# Fitting a minibinder to a bacterial TIR domain

The surface in question is a mostly helical face of a Toll/interleukin-1 receptor (TIR) domain-containing protein from Eubacteriales. Aromatic side chains occupy its middle, with charged ones around the rim, and a 67-residue helical minibinder lies across it. All structures and outcomes here are a model's predictions, not measurements.

Target sequence: MSRGINIAENYRYRSLNYSNNSKPVVFLSHKSEDKEYVEELGNYLRNAGIDIYLDKNDPVLQRADREGDAQKVTECIEEGILRSDYILCIVSQKTVSSWWVPFEIGYGKKSEKPIASVIKNDITKVPDYLKIEDVILSIEDMNNYIKEITRKHNMVLFESTSTVPQNSGEFITKASYNNKLAKYLRVR

Starting binder: SFDDFLASSSASDLKTQRQIAEIMLARTRRDLAAAPASEGRRRRILESYIRELEAMIAFIRRLEAAQ

The predicted pose of the binder on its target:
Amino acid sequence: MSRGINIAENYRYRSLNYSNNSKPVVFLSHKSEDKEYVEELGNYLRNAGIDIYLDKNDPVLQRADREGDAQKVTECIEEGILRSDYILCIVSQKTVSSWWVPFEIGYGKKSEKPIASVIKNDITKVPDYLKIEDVILSIEDMNNYIKEITRKHNMVLFESTSTVPQNSGEFITKASYNNKLAKYLRVR
Amino acid sequence: SFDDFLASSSASDLKTQRQIAEIMLARTRRDLAAAPASEGRRRRILESYIRELEAMIAFIRRLEAAQ
Repeated sequence: MSRGINIAENYRYRSLNYSNNSKPVVFLSHKSEDKEYVEELGNYLRNAGIDIYLDKNDPVLQRADREGDAQKVTECIEEGILRSDYILCIVSQKTVSSWWVPFEIGYGKKSEKPIASVIKNDITKVPDYLKIEDVILSIEDMNNYIKEITRKHNMVLFESTSTVPQNSGEFITKASYNNKLAKYLRVR
Repeated sequence: SFDDFLASSSASDLKTQRQIAEIMLARTRRDLAAAPASEGRRRRILESYIRELEAMIAFIRRLEAAQ
């Protein structure tokens, strides 16, 4: 029984010798400074037993970005996507102004990995280039997204009514205004 | 909008964004050239992404010229 990890922080998972066969990996497509939301979303996935790649925690990528090293930035994003099973694009007022979302959607399409977009409650108009097969408009949609991933990977997942986990185990929280994501997403 | 985002970018940000798109365009063109004719769906996906990248680069160049 184990919580997911953020593989962007672990050199072992960046090598070609990487062999994590037990947990799905979700690439979180986000470069924005909305740290609180991104961290809460990452924690939500990790509580369900899903590994993540969160690009804001990749020190090589962050250095390359500060230096304007476009080649190195591109290499880091490609490596993160390569090591992931799923791509989750984080869409908010801050990320609609980011190059990373359309770039990562296109790369995800060419790599033929499943792509979904999670729409923060501050979005009033979704740009046409973000229209993809799976759109997560709510906490309920997010829970269904997680259930489908865990089902495909033969994982056991509990649905809790409490925002504070009472059980040891991989879990999601019922879609309600008490859910930790309710600050950022529509409930339903 | 996406267009509004690009219009608000600094000159230094525009250059970096264009370079990233140009790198990806070159890589995607190589992928298309290597893709077997039997993989029609994959080829269409790559062609679509090439068009998106070309449009993005053209738009960024217009913004750079306006600065």

At the start, the binder's second helix rests Ile20 and Met24 against target Phe103, while its third lays Tyr49 along target Gly106, Tyr107 and Lys110. Each variant mutates the best design so far and is compared with it.

## 1. What does Thr16 to Tyr do?

It brings a predicted gain and is carried forward. On the binder's second helix, threonine only grazes target Gly68 and Ala70. Tyrosine packs against both, reaches target Trp99 and hydrogen-bonds to target Asp65. A long ring with a polar tip seems to suit this spot, where a nonpolar surface borders an acidic side chain.

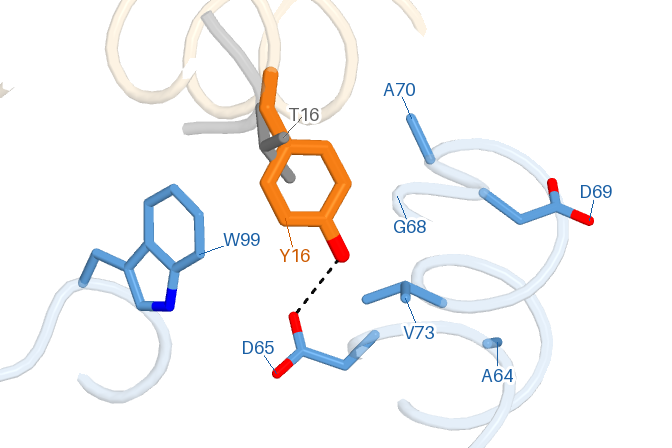
Thr16 to Tyr near Asp65, Ala70 and Trp99, with the old side chain gray, the new one orange and target residues blue. In every panel, a dashed line is a polar contact in that particular model; some don't hold up in repeat predictions, and the text doesn't count them.

## 2. How do Gln17 to Ile, Met24 to Lys and Arg27 to Asn fare?

The variant underperforms in silico, and the model cannot place it confidently. Met24 had packed against target Thr74, Ile77 and Phe103, a largely nonpolar patch that probably suits lysine poorly. Arg27's salt bridges to target Glu75 and Glu78 are also given up, and Gln17 had touched target Trp99, so the cause remains open.

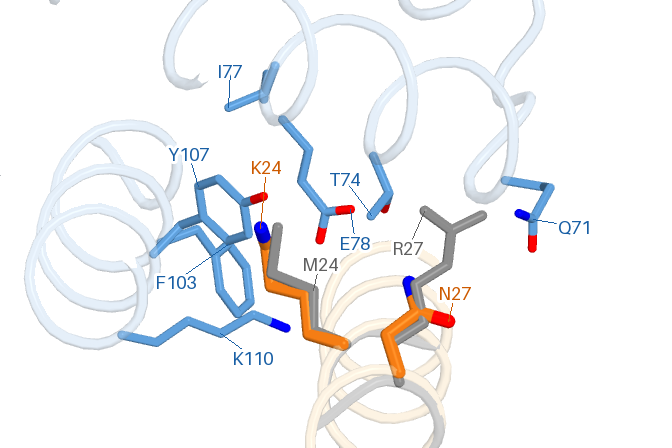
Met24 to Lys and Arg27 to Asn beside target Thr74, Ile77, Glu78 and Phe103.

## 3. What comes of Phe2 to Arg, Tyr16 to Ser and Arg27 to Met?

A large predicted loss follows, with no reliable pose. Phe2, on the first helix, had covered target Ser98, Trp99 and Pro102. Serine is probably too short to replace Tyr16's bond to target Asp65, and methionine cannot form Arg27's salt bridges. Any of these could contribute.

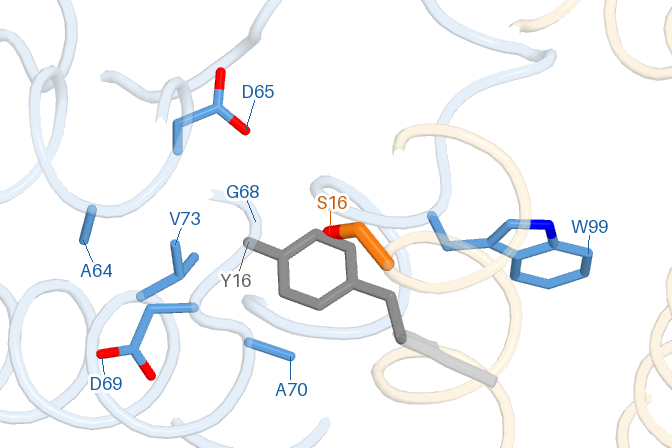
Tyr16 to Ser near target Asp65, Gly68, Ala70 and Trp99.

## 4. And Tyr16 to Pro, Arg41 to Val and Met56 to Ile?

The calculation strongly disfavors them and finds no convincing placement. Proline removes the tyrosine ring and tends to disrupt helices. On the third helix, valine cannot keep Arg41's salt bridge to target Glu112, and isoleucine reshapes a side chain that packed against target Phe103.

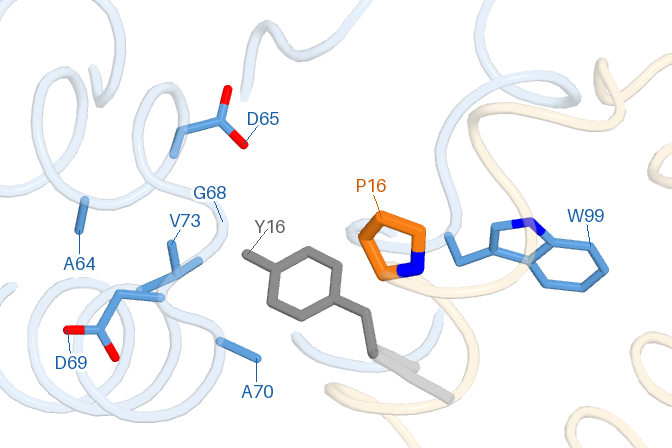
Tyr16 to Pro beside target Asp65, Ala70 and Trp99.

## 5. How do Tyr16 to Arg, Met24 to Ile and Thr28 to Trp compare?

They score far below the best design so far, and the pose is uncertain. Arginine could in principle pair with target Asp65, but lacks tyrosine's aromatic ring. Isoleucine branches close to the backbone where Met24 was long and flexible, and bulky tryptophan replaces a threonine that hydrogen-bonded to target Lys110. Their separate effects are unknown.

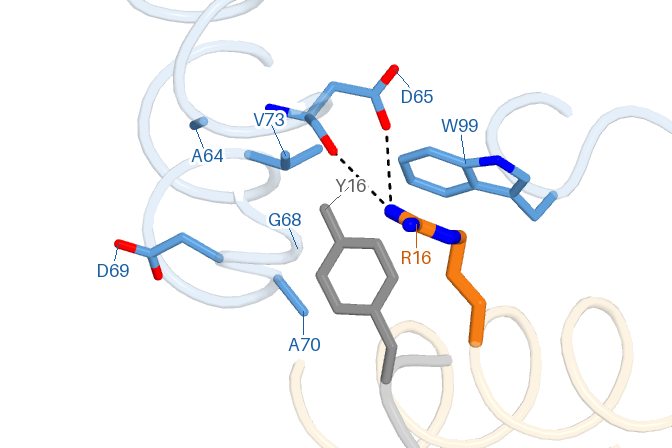
Tyr16 to Arg with target Asp65, Gly68 and Trp99.

## 6. What happens with Met24 to Phe, Arg27 to Asn and Tyr49 to Trp?

This variant outperforms in silico, and all three mutations stay. Phe24 keeps methionine's contacts with target Thr74, Ile77 and Phe103 and adds Glu78 and Tyr107. Trp49 spans target Gly106, Tyr107 and Lys110 as tyrosine did, and also packs against Phe103. Asn27 trades arginine's salt bridges for a hydrogen bond to target Glu78.

Broader aromatic packing plausibly outweighs the polar links lost, which include binder Thr28 to target Lys110 and binder Arg42 to target Glu112. The credit belongs to the set.

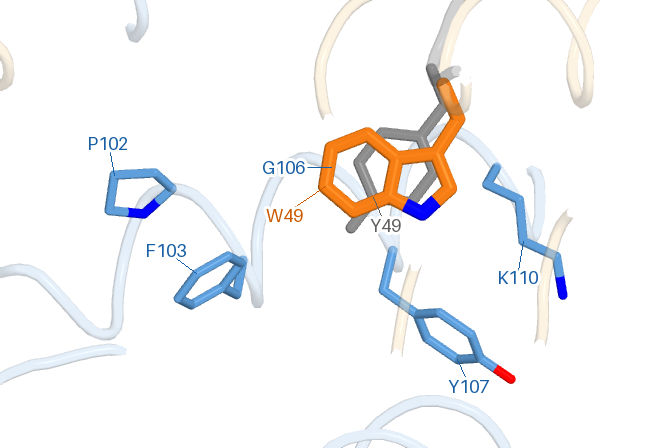
Tyr49 to Trp against target Phe103, Gly106, Tyr107 and Lys110.

## 7. Where do Phe2 to Thr, Gln19 to Phe and Ile20 to Leu lead?

They are computed to be highly unfavorable, leaving no trustworthy pose. Ile20 had nestled among target Ala70, Val73, Trp99 and Phe103, where even leucine's different branching might matter. Threonine also removes Phe2's ring from target Trp99 and Pro102, while Phe19 adds bulk where glutamine just brushed target Ala70.

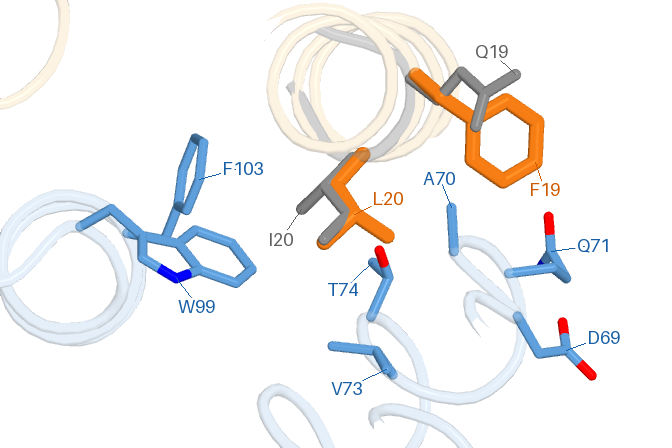
Ile20 to Leu and Gln19 to Phe, laid onto the earlier design's pose near target Ala70, Val73 and Phe103.

## 8. What is the effect of Phe24 to Val?

The result is a predicted loss. Valine retains target Tyr107 but loses Thr74, Ile77, Glu78 and Phe103, and binder Ile20 and Trp49 also shed contacts. As the only mutation, it suggests that this position needs enough reach to bridge two target helices.

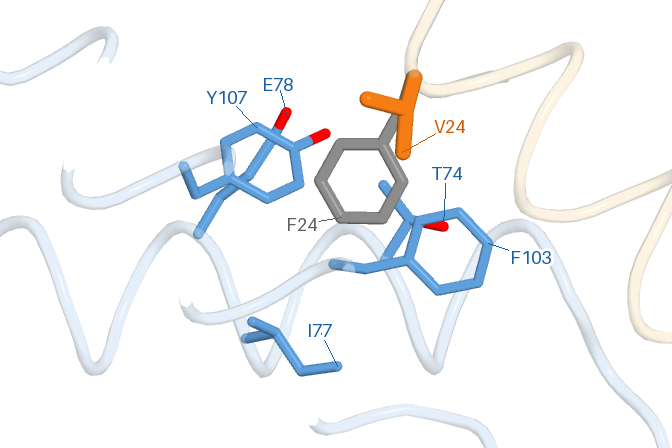
Phe24 to Val among target Thr74, Ile77, Phe103 and Tyr107.

## 9. What about Phe24 to Trp?

Tryptophan is strongly disfavored by the calculation. It still touches target Thr74, Ile77 and Phe103, but loses Glu78 and Tyr107, and binder Trp49 loses Tyr107 too. With valine apparently too small and tryptophan awkwardly large, the site seems to select for shape.

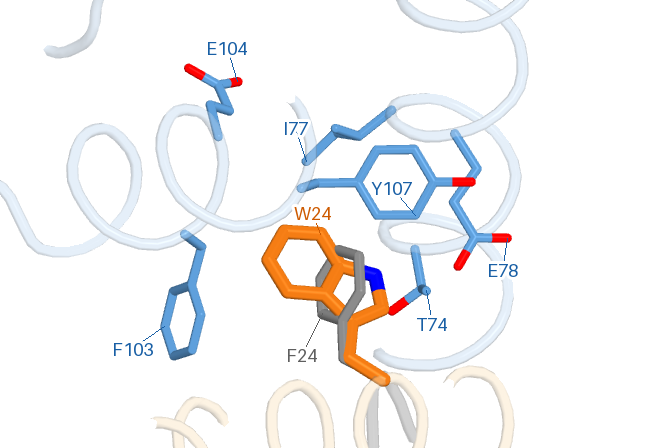
Phe24 to Trp among target Thr74, Ile77, Phe103 and Tyr107.

## 10. How does Leu53 to Asp fare?

It produces a large predicted loss, and the model no longer settles on a pose. Leu53, on the third helix, had packed against target Phe103. Burying a carboxylate against that ring would mean stripping away its water without supplying a polar partner, a likely reason for the drop.

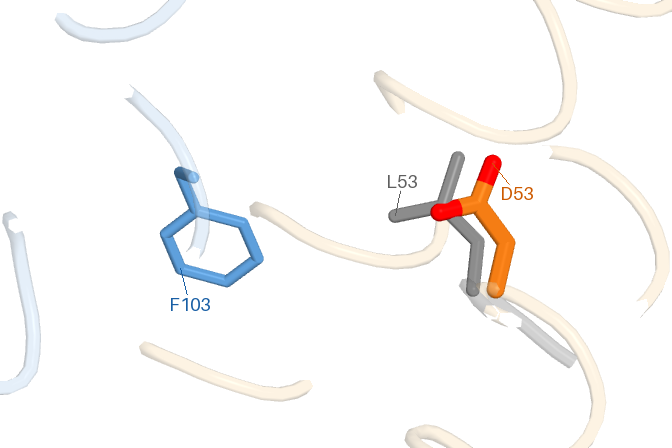
Leu53 to Asp, laid onto the earlier design's pose beside target Phe103.

## 11. What follows from Phe2 to Val, Asp31 to Phe and Ile45 to Arg?

The variant underperforms badly in silico. Val2 loses target Trp99 and only skims Pro102 and Tyr129. Phe31 touches target Lys110 but cannot keep aspartate's salt bridge. Arg45 leaves target Lys110 and Glu112 for Lys109, bringing positive charge to a lysine-rich edge. Poorer packing and charge matching may both contribute.

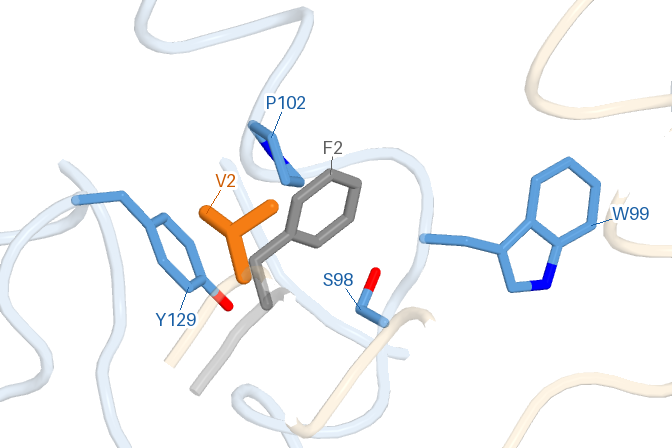
Phe2 to Val near target Trp99, Pro102 and Tyr129.

## 12. What do Phe2 to Tyr, Gln17 to Gly and Asn27 to Lys do?

They score about level with the best design so far and are not kept. Tyr2 holds target Pro102 and swaps Trp99 for Tyr129, Gly17 nearly lets go of Trp99, and Lys27 forms a salt bridge with target Glu78. Binder Leu6 and Asp13 meet Trp99 as Tyr16 and Ile20 leave it, so the changes may cancel.

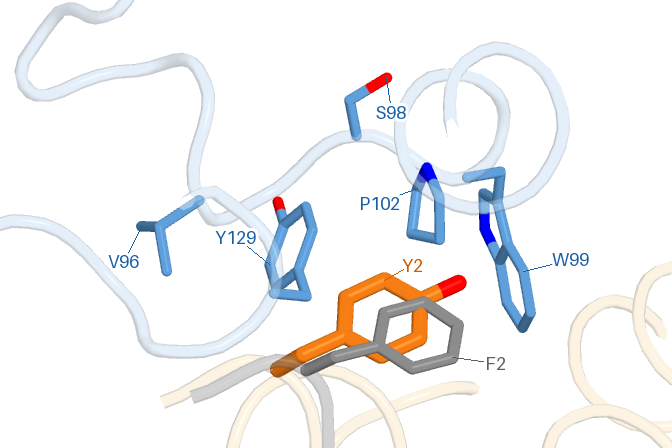
Phe2 to Tyr near target Trp99, Pro102 and Tyr129.

## 13. How do Gln17 to Met, Phe24 to Tyr and Ile45 to Val compare?

Together they are computed to be very unfavorable. Met17 keeps glutamine's contact with target Trp99, but Tyr24 loses target Ile77, perhaps because its hydroxyl fits poorly there. The shorter Val45 hardly reaches target Lys109 and Lys110, and binder Arg41 loses its salt bridge to target Glu112. No single mutation can be blamed.

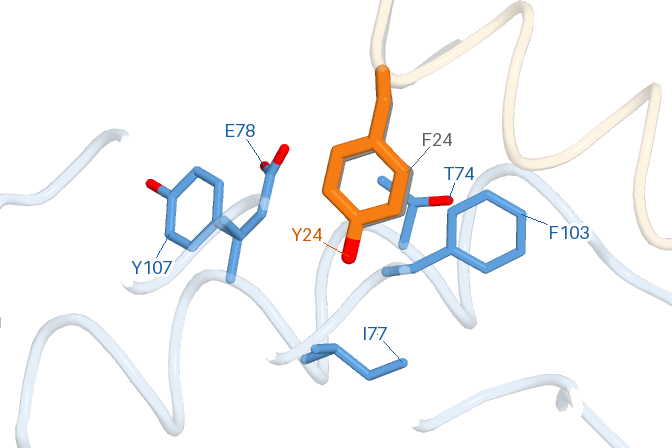
Phe24 to Tyr beside target Thr74, Ile77, Phe103 and Tyr107.

## 14. What does Leu53 to Phe change?

Phenylalanine scores far below leucine. It still packs against target Phe103, but binder Ile20 loses target Val73, and binder Trp49 exchanges target Tyr107 for Lys109. The larger ring may be pushing its neighbors out of place. Taken with aspartate, this suggests that the position needs a nonpolar side chain of moderate size.

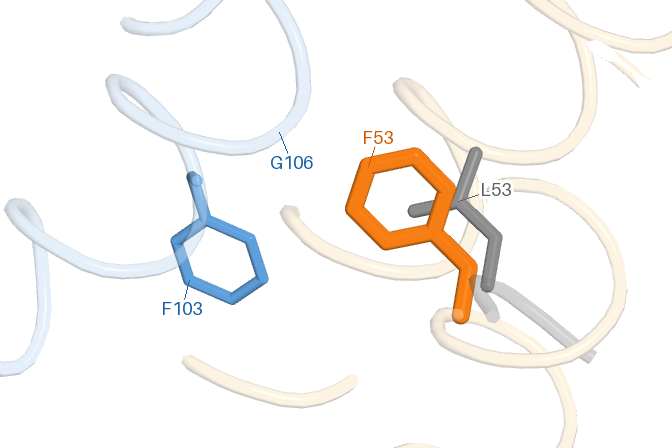
Leu53 to Phe next to target Phe103 and Gly106.

## 15. What happens with Asp31 to Glu?

Glutamate is favored by the calculation and carried forward. Both acids form a salt bridge with target Lys110, though the extra methylene may allow a more comfortable geometry. Binder Arg42 also regains its salt bridge to target Glu112, while binder Phe2 loses contact with target Trp99.

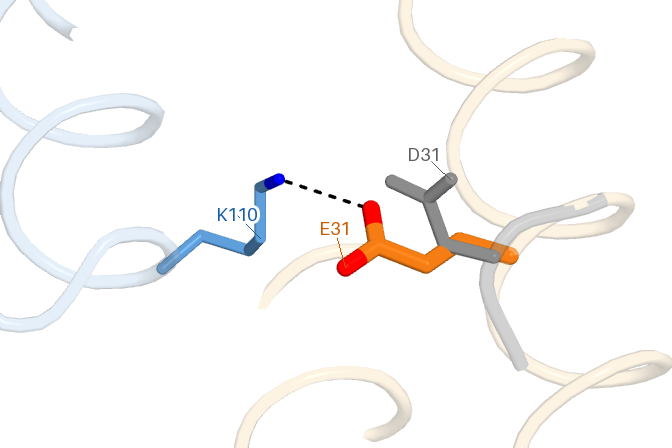
Asp31 to Glu facing target Lys110.

## 16. How does Gln17 to Ile fare alone?

The prediction is essentially unchanged, so glutamine stays. Isoleucine keeps target Trp99 and adds Phe103, and binder Phe2 returns to Trp99. Extra contacts evidently need not improve a design. This position looks tolerant, making it a less likely cause of variant 2's predicted loss.

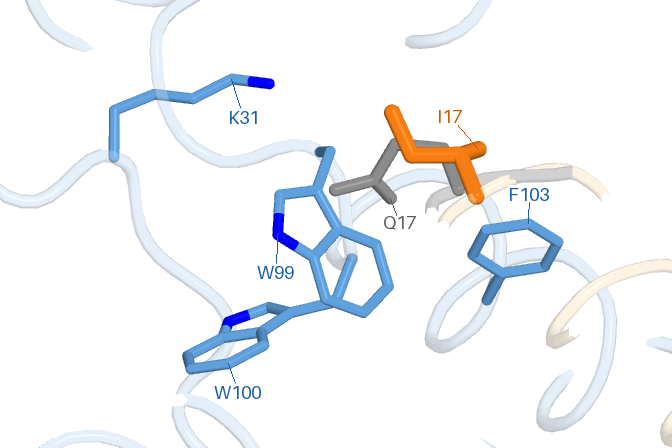
Gln17 to Ile near target Trp99, Trp100 and Phe103.

## 17. And Phe5 to Leu?

It comes out roughly even in silico and is not adopted. Both side chains pack against target Ser97 and Trp99 from the first helix. Nonpolar cover appears sufficient here, with no particular need for a ring.

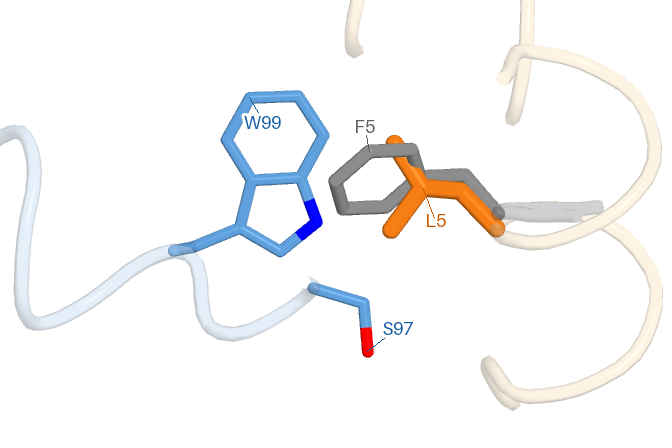
Phe5 to Leu beside target Ser97 and Trp99.

## 18. What comes of Asn27 to Lys, Ile60 to Thr and Leu63 to Trp?

The variant scores below the best design so far. Lys27 replaces asparagine's hydrogen bond to target Glu78 with a salt bridge, and positions 60 and 63 have no lasting target contact before or after. The contacts do not explain the result, though the third-helix mutations might disturb the binder's own fold.

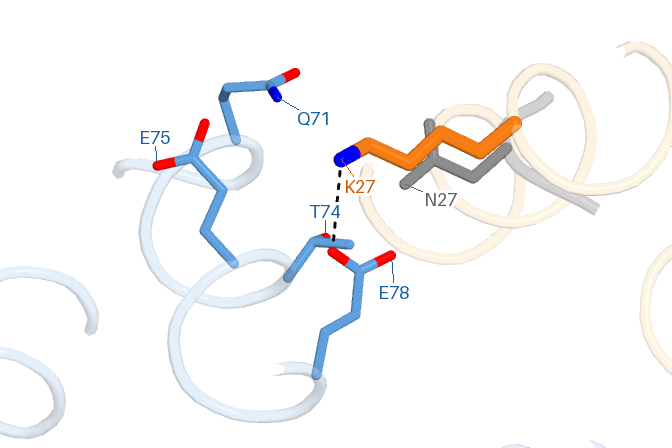
Asn27 to Lys near target Thr74, Glu75 and Glu78.

## What this target wants from a binder

The best design overall is variant 15, which combines Thr16 to Tyr, Met24 to Phe, Arg27 to Asn, Tyr49 to Trp and Asp31 to Glu. It scores far above the start, with a confidently predicted interface.

Final binder: SFDDFLASSSASDLKYQRQIAEIFLANTRRELAAAPASEGRRRRILESWIRELEAMIAFIRRLEAAQ

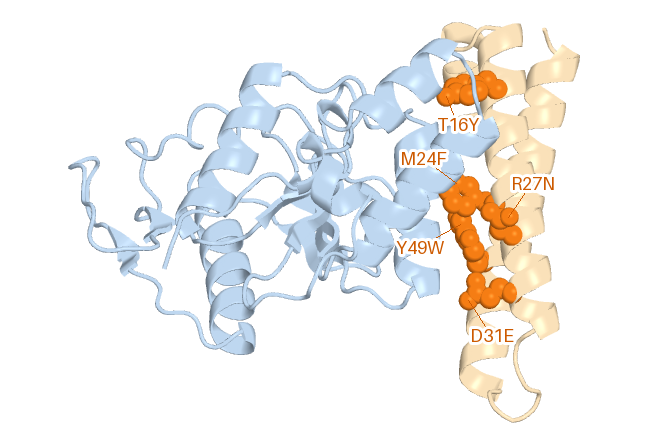
The final complex, with the target pale blue, the binder pale orange and side chains that differ from the start as orange spheres.

The predictions favor a closely fitted nonpolar center around target Phe103 and Tyr107. Binder Phe24 has the clearest support, since both valine and tryptophan underperform there, and position 53 prefers leucine to a charge or a ring. Ile20 and Trp49 complete this center, though neither is tested alone.

At the rim, the calculation favors binder Tyr16 reaching target Asp65, and Glu31 pairing with target Lys110. The best design also sets Asn27 against target Glu78, and Arg41 and Arg42 against target Glu112. Binder positions 5 and 17, beside target Trp99, appear more forgiving.

The predictions argue against burying charge beside target Phe103, and against overfilling or underfilling the center. They favor side chains that match the available space, with polar partners at the edges.